Q: The target is a hemerythrin domain-containing protein from Leeia, with this sequence: MSTLAKMHTEDHFACERHLQALIIAADTKQTTDCLRSLDSFRDEFLAHLAMEENSIFNRIVEAMPNTESTIKKLRKAHDEMRVTLDNIAKKMVLQDFANLAELSRDLQRSLQDHANDEEKLFIAVGEVIASHSH

The starting minibinder is: MSEYDNYSEDEQVDVLVRLFISGESERADGKKYERLRKKFANDPEFREKILKKLKEKMPPGEAEWLLKIHLDYARWLERQ

Computed backbone of the complex, before any changes:
């Protein structure tokens, strides 16, 4: 497995751990744990998106121009997940734990589906990069 | 206040190589690594040492690509 695919997997594990901690904290109405988990998730997730959008995606399209439409769809998924994260933050301010938990579960499903789409792409890209190694 | 201020350059290289391979977070730990990332973005000889170590661990084309994506990101961070 290429280093790109491994790096992607580790970033998503980190995001998933923080999001799961947020869901548990929301389900148990633990305000301090919700705040910490949300801050940790936001920091990890937004950095992950920034690296993809401002480096990885650009390099993929440069190396494989036929990926442009796929990358546009992935960027759109990023925008949609940011909107959900903003809504999660609003529910945290209101201490609306039920909706906080539900939106966080929605984001978890979106992140898992998105990660699967990215993994397929990054495996294919890694194979192309490796085939040009010599 | 970086724990890496007292590291040798070779130790600093090893830290970044590990981070680039592991895919660990580049976010809030960035304060911890801020000086190393700035050095990485601004010192071509330091980058060549990192590239050499990456080539020991993966195919050369993959190593070059990994260096480029981390360099792009480090430079983007400096513009923020």
């Amino acid at each position: 497995m290429s280093t790109l695919a491994k790096m992607h997997t580790e970033d998503h594990f980190a995001c998933e751990r923080h999001l799961q901690a947020l869901i548990i904290a929301a389900d148990t109405k633990q305000t301090t744990d919700c705040l910490r988990s949300l801050d940790s998730f936001r920091d990890e997730f937004l950095a992950h998106l920034a690296m993809e959008e401002n480096s990885i995606f650009n390099r993929i399209v440069e190396a494989m121009p036929n990926t442009e439409s796929t990358i546009k769809k992935l960027r759109k998924a990023h925008d949609e997940m940011r909107v959900t994260l903003d809504n999660i933050a609003k529910k945290m301010v209101l201490q609306d734990f039920a909706n906080l938990a539900e939106l966080s579960r929605d984001l978890q499903r979106s992140l898992q589906d998105h990660a699967n789409d990215e993994e397929k792409l990054f495996i294919a890209v890694g194979e192309v990069i490796a085939s040009h190694s010599h | 206040m970086s724990e890496y201020d007292n590291y040798s350059e070779d130790e600093q290289v090893d830290v970044l190589v590990r981070l680039f391979i592991s895919g660990e977070s580049e976010r809030a730990d960035g304060k911890k690594y801020e000086r190393l990332r700035k050095k990485f973005a601004n010192d071509p000889e330091f980058r060549e040492k990192i590239l050499k170590k990456l080539k020991e661990k993966m195919p050369p084309g993959e190593a070059e690509w990994l260096l480029k994506i981390h360099l792009d990101y480090a430079r983007w961070l400096e513009r923020q």

A: Every structure and binding outcome here is a prediction from a modeled interface, not a measurement.

Q: What do S22V and H70Q do to the binder?

A: Computed binding stays level, so the starting design remains the baseline. Loop residue S22 only grazes target M7 and E10, and valine grazes just E10. On helix 4, H70 rests against target M51, which glutamine hardly reaches. Neither contact seems essential, unless the two changes offset each other.

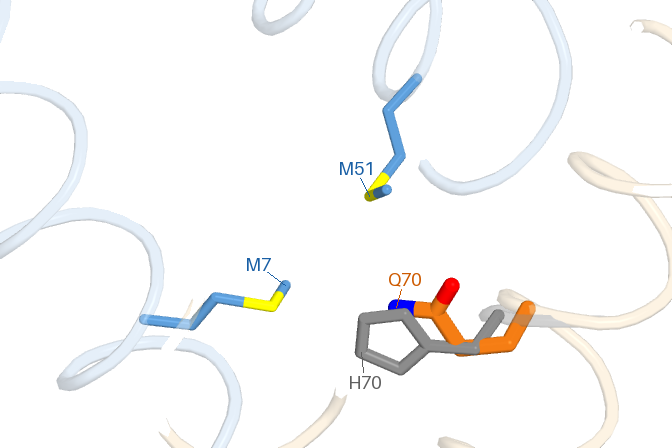
H70Q near target M7 and M51, with the old side chain gray, the new one orange and target residues blue. Only one of the repeated predictions is pictured each time, with dashes for its possible hydrogen bonds; some don't hold up in repeat predictions, and the text doesn't count them.

Q: How about E26L with Y73E?

A: The pair lowers computed binding and is dropped. On helix 2, E26 leans on target M51, while leucine finds no lasting partner. On helix 4, Y73 covers target A50 and M51, but glutamate reaches only M51. A charge in place of a ring plausibly suits this nonpolar patch poorly, though either mutation could be responsible.

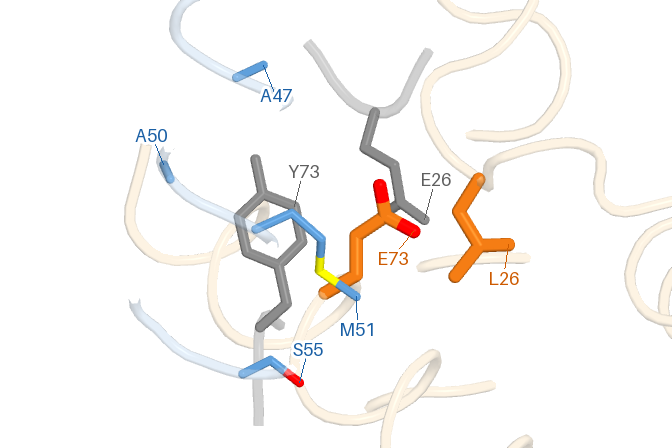
Y73E and E26L with target A47, A50, M51 and S55.

Q: What happens with I21Q?

A: Computed binding goes up, and this variant becomes the baseline. I21, on helix 1, brushes target T3, and glutamine brushes both T3 and K6. Binder R27 trades target E44 for M51, and binder A28 meets target D43. An amide may suit the polar surroundings better than isoleucine, but such light contacts do not fully explain the gain.

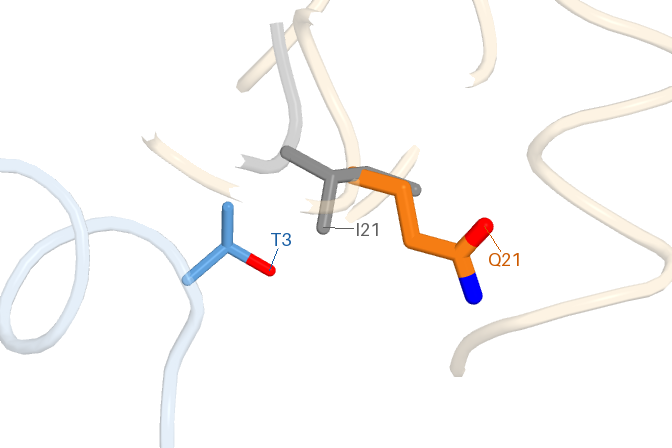
I21Q beside target T3.

Q: And S22N together with I69M?

A: Down goes computed binding, so neither is kept. I69, on helix 4, sits against target M51, I56 and R59, with a backbone hydrogen bond to S55. Methionine keeps most of this but exchanges R59 for M7. At binder position 22, asparagine retains a faint contact with target K6 and loses one with E10. Flexible methionine may fit less snugly than branched isoleucine, but the variant does not separate the two mutations.

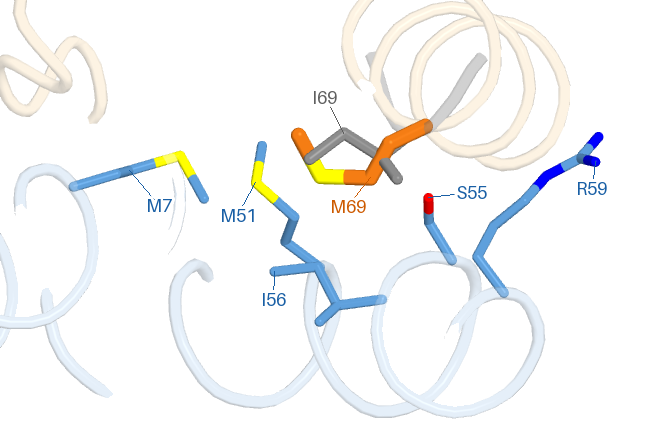
I69M among target M7, M51, S55, I56 and R59.

Q: What does D29R do?

A: It leaves computed binding about the same and is not adopted. Neither aspartate nor arginine at this helix 2 position holds on to the target. Elsewhere, the backbone of binder G23 gains a hydrogen bond to target E10, while binder A28 leaves target D43.

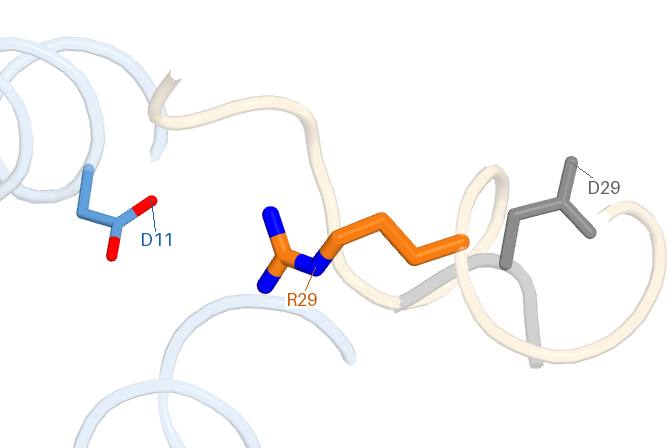
D29R near target D11, with the old binder laid onto the new pose.

Q: What about E26V?

A: Computed binding hardly moves, and the baseline stands. In this baseline, binder E26 no longer has a stable target contact, and valine makes none either, which probably explains the indifference.

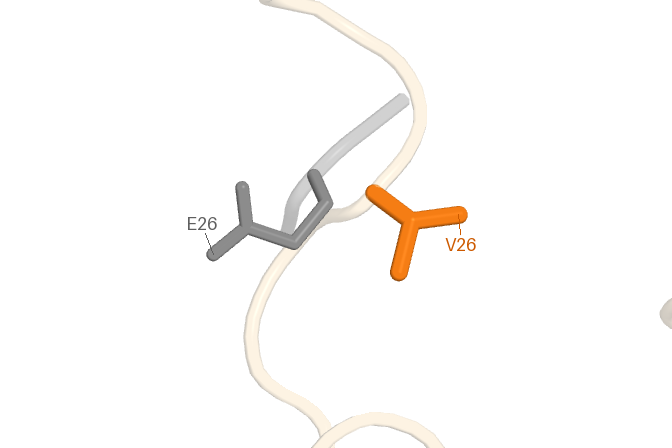
E26V, with no target residue close enough to be drawn.

Q: How do E64K and W65R fare together?

A: Computed binding goes down sharply, and both are discarded. W65, on helix 4, lies against target L4, R59, I60 and I129. With arginine there, the binder adopts a different pose, and R65 meets target Q20. Binder position 64 stays off the target with either residue. The likelier cause is replacing an aromatic ring with a positive charge in a greasy site beside target R59, although E64K may contribute.

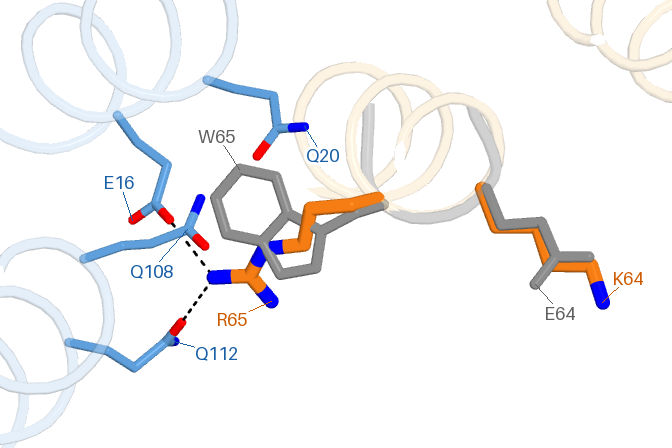
W65R and E64K with target E16, Q20, Q108 and Q112, the old binder laid onto the new pose.

Q: What is the effect of Y73F?

A: There is no clear change in computed binding, so tyrosine stays. Phenylalanine covers target A50 and M51 just as tyrosine does, suggesting that the hydroxyl adds little.

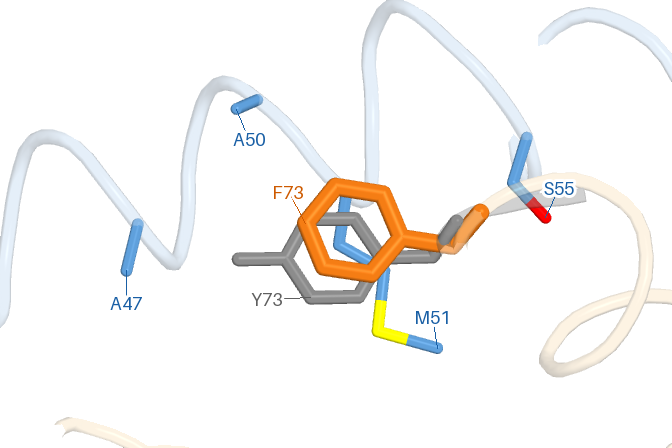
Y73F with target A47, A50, M51 and S55.

Q: What if I69L is combined with Y73R?

A: That brings a large drop in computed binding, and the baseline is unchanged. L69 touches target S55 and I56 but loses M51, R59 and the backbone hydrogen bond. R73 gives up target A50, keeps M51, and reaches M7 and D11, forming a salt bridge with the latter. The new ion pair apparently cannot make up for the disturbed nonpolar fit, though the blame cannot be divided between the mutations.

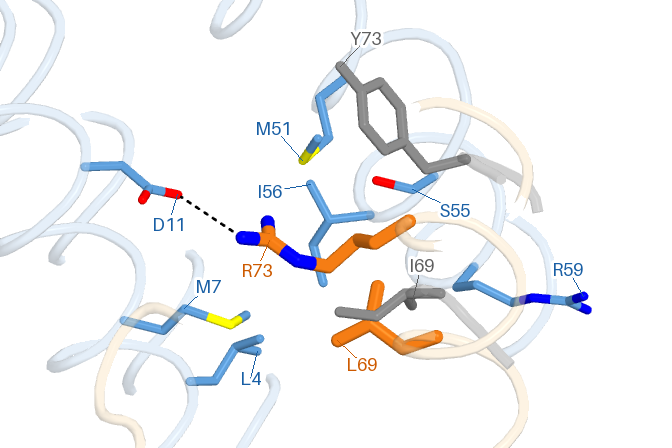
I69L and Y73R with target L4, M7, D11, M51, S55, I56 and R59.

Q: And I69V on its own?

A: Computed binding holds steady, and isoleucine is retained. The shorter valine loses target M51 but preserves I56, R59 and the backbone hydrogen bond to S55. Like isoleucine, it branches at the beta carbon, a shape that may suit this spot.

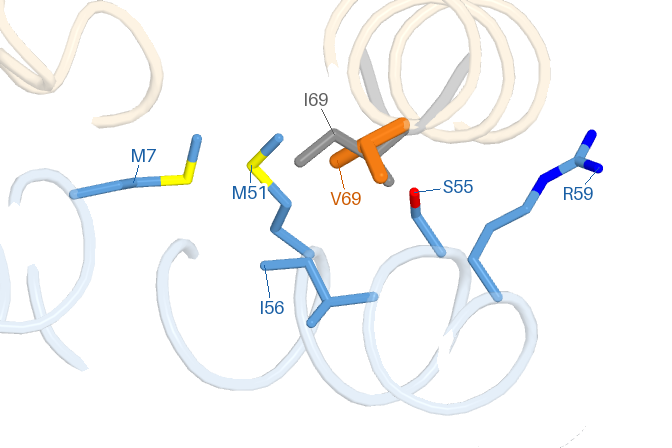
I69V among target M7, M51, S55, I56 and R59.

Q: What comes of M58S?

A: It makes little difference to computed binding and is set aside. Binder M58, in a loop, only skims target T3, and serine loses that touch. There seems to be little to lose here.

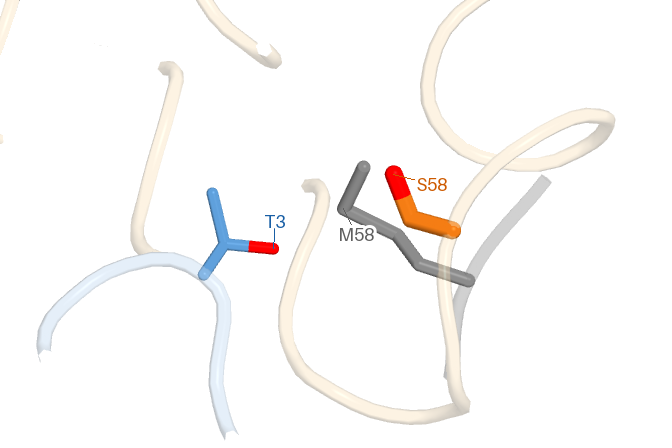
M58S near target T3.

Q: What about D29R paired with W65F?

A: Computed binding goes up, and both mutations join I21Q in the baseline. F65 keeps target R59 and I129 while releasing L4 and I60, and R29 has no stable target partner. Binder Q21 now settles against target T3, and the binder's G23 backbone hydrogen bonds to target E10. Since D29R alone is neutral, the gain probably comes from W65F or from the combination. The smaller ring may let the binder seat better.

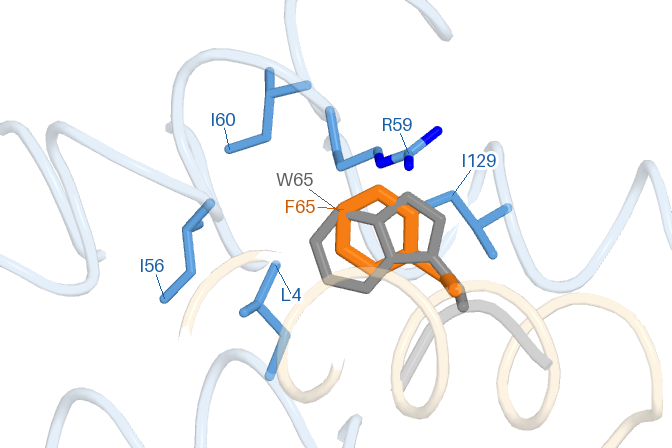
W65F with target L4, I56, R59, I60 and I129.

Q: How does E26V behave on this baseline?

A: Computed binding is essentially unchanged, so E26 stays. Valine now touches target D11 and A47, where glutamate has no lasting contact, and binder R29 also reaches A47. These extra contacts bring no evident benefit.

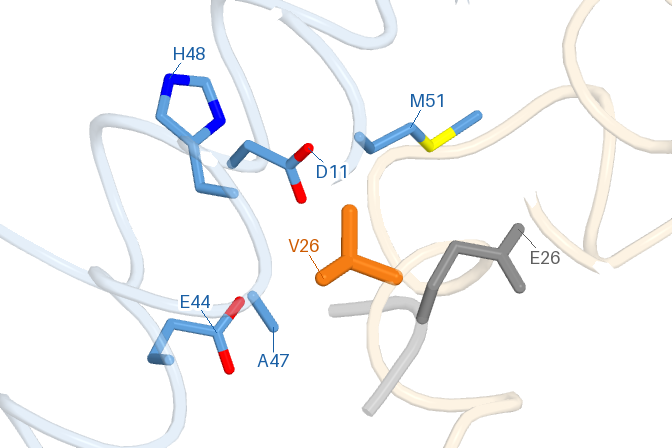
E26V with target D11, E44, A47, H48 and M51.

Q: What does L66V change?

A: Computed binding remains level, and the mutation is not carried forward. Leucine and valine at this helix 4 position both rest on target T3, and binder E62 gains a contact with target S2. The smaller nonpolar side chain appears sufficient.

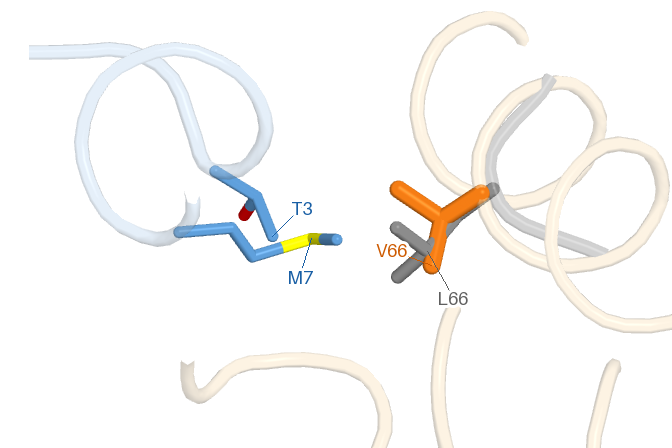
L66V beside target T3 and M7.

Q: How does Y73L turn out?

A: Computed binding goes down steeply, so tyrosine is kept. Leucine holds target M51 but loses A50, and the pose shifts. Binder I69 loses target M51, the binder's Q21 and G23 lose target T3 and E10, and binder E26 comes close to the like-charged target E44. Since phenylalanine is tolerated on the earlier baseline, the site seems to need a broad, flat ring rather than just a greasy side chain.

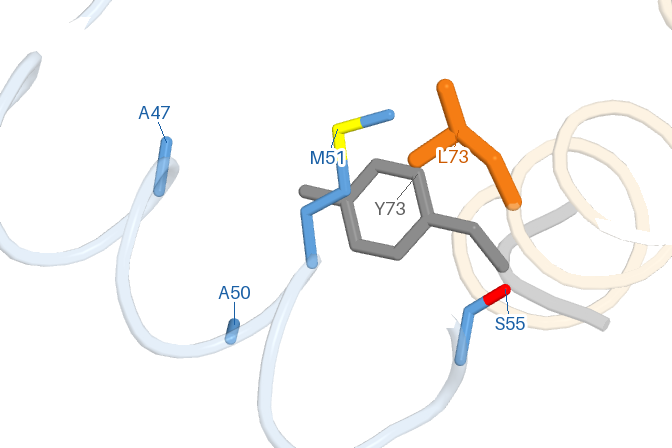
Y73L with target A47, A50, M51 and S55.

Q: And S25M with Y73F?

A: Together they send computed binding down, and neither is adopted. Binder loop residue S25 makes a backbone hydrogen bond to target E44, which disappears with methionine. F73 still covers target A50 and M51. Binder R29 gains salt bridges to target D43 and E44, but binder E26 nears the like-charged target D11, and the binder's Q21 and G23 lose their partners. Y73F alone is neutral on the earlier baseline, so S25M is the likelier cause, perhaps by rearranging the loop.

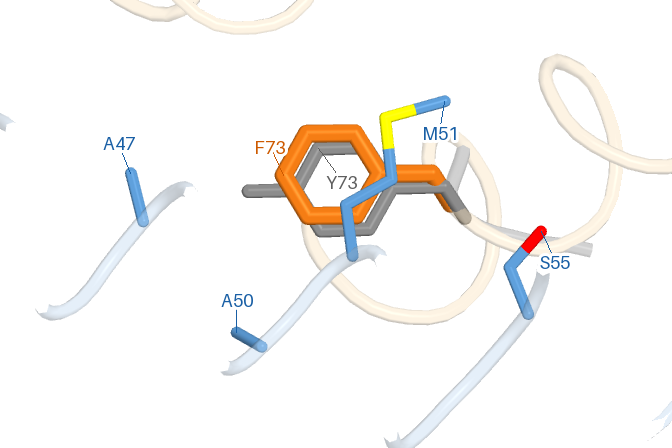
Y73F with target A47, A50, M51 and S55.

Q: What happens with E62R?

A: The result is a large fall in computed binding, and glutamate stays. E62, on helix 4, hydrogen bonds to both the backbone and the side chain of target T3. Arginine makes neither bond and only grazes target S2, T3, I129 and A130. The binder's Q21 and G23 contacts vanish too. A carboxylate can accept hydrogen bonds at the start of a target helix, a job that arginine, a donor, is unlikely to do.

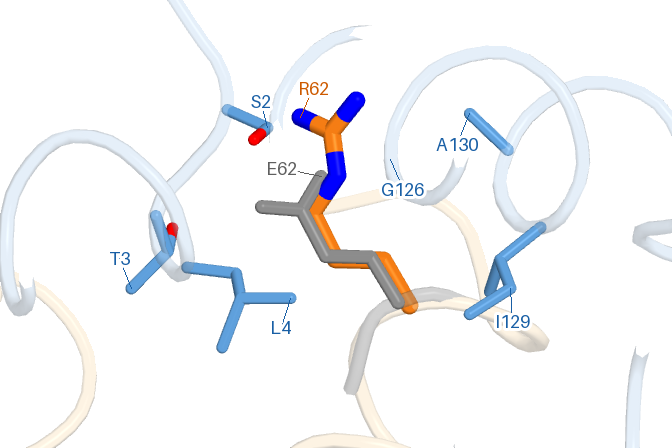
E62R with target S2, T3, L4, G126, I129 and A130.

Q: Which design comes out best overall?

A: The baseline carrying I21Q, D29R and W65F, whose computed binding is far above that of the start and whose interface is confidently predicted. Its sequence is: MSEYDNYSEDEQVDVLVRLFQSGESERARGKKYERLRKKFANDPEFREKILKKLKEKMPPGEAEFLLKIHLDYARWLERQ

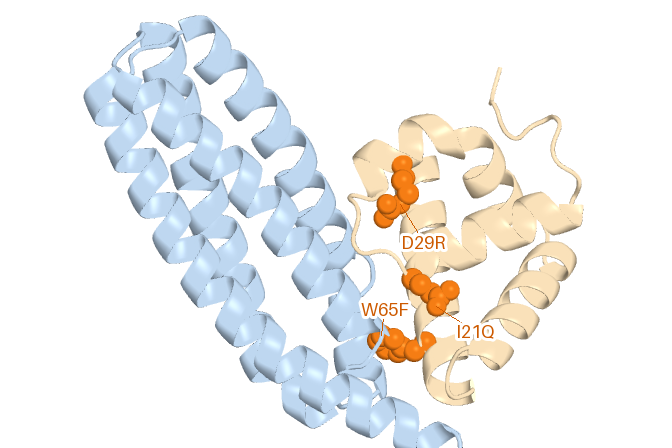
The whole final complex, with the target pale blue, the binder pale orange and the side chains that differ from the start as orange spheres.

Q: What does this target want from a binder?

A: The predictions favor an interface carried by binder helix 4. They favor glutamate at 62 to hydrogen bond with target T3, and an aromatic ring at 65 against target R59 and I129, with phenylalanine in the best design. Position 69 suits isoleucine or valine against target I56 and R59, and position 73 suits tyrosine or phenylalanine across target A50 and M51. Binder D72 forms a salt bridge with target R59, and binder W76 contacts target A50 and hydrogen bonds to N54, though no variant tests either.

Outside that helix, the predictions favor glutamine at 21 near target T3, and probably serine at 25, in the loop whose backbone bonds to target E10 and E44. Binder positions 26, 29, 58 and 66 tolerate the single mutations tried. They disfavor arginine at 62 and leucine at 73 and, on the weaker evidence of paired mutations, a charge at 65 or 73 and leucine or methionine at 69. New salt bridges do not appear to rescue predicted binding when the existing fit is disturbed.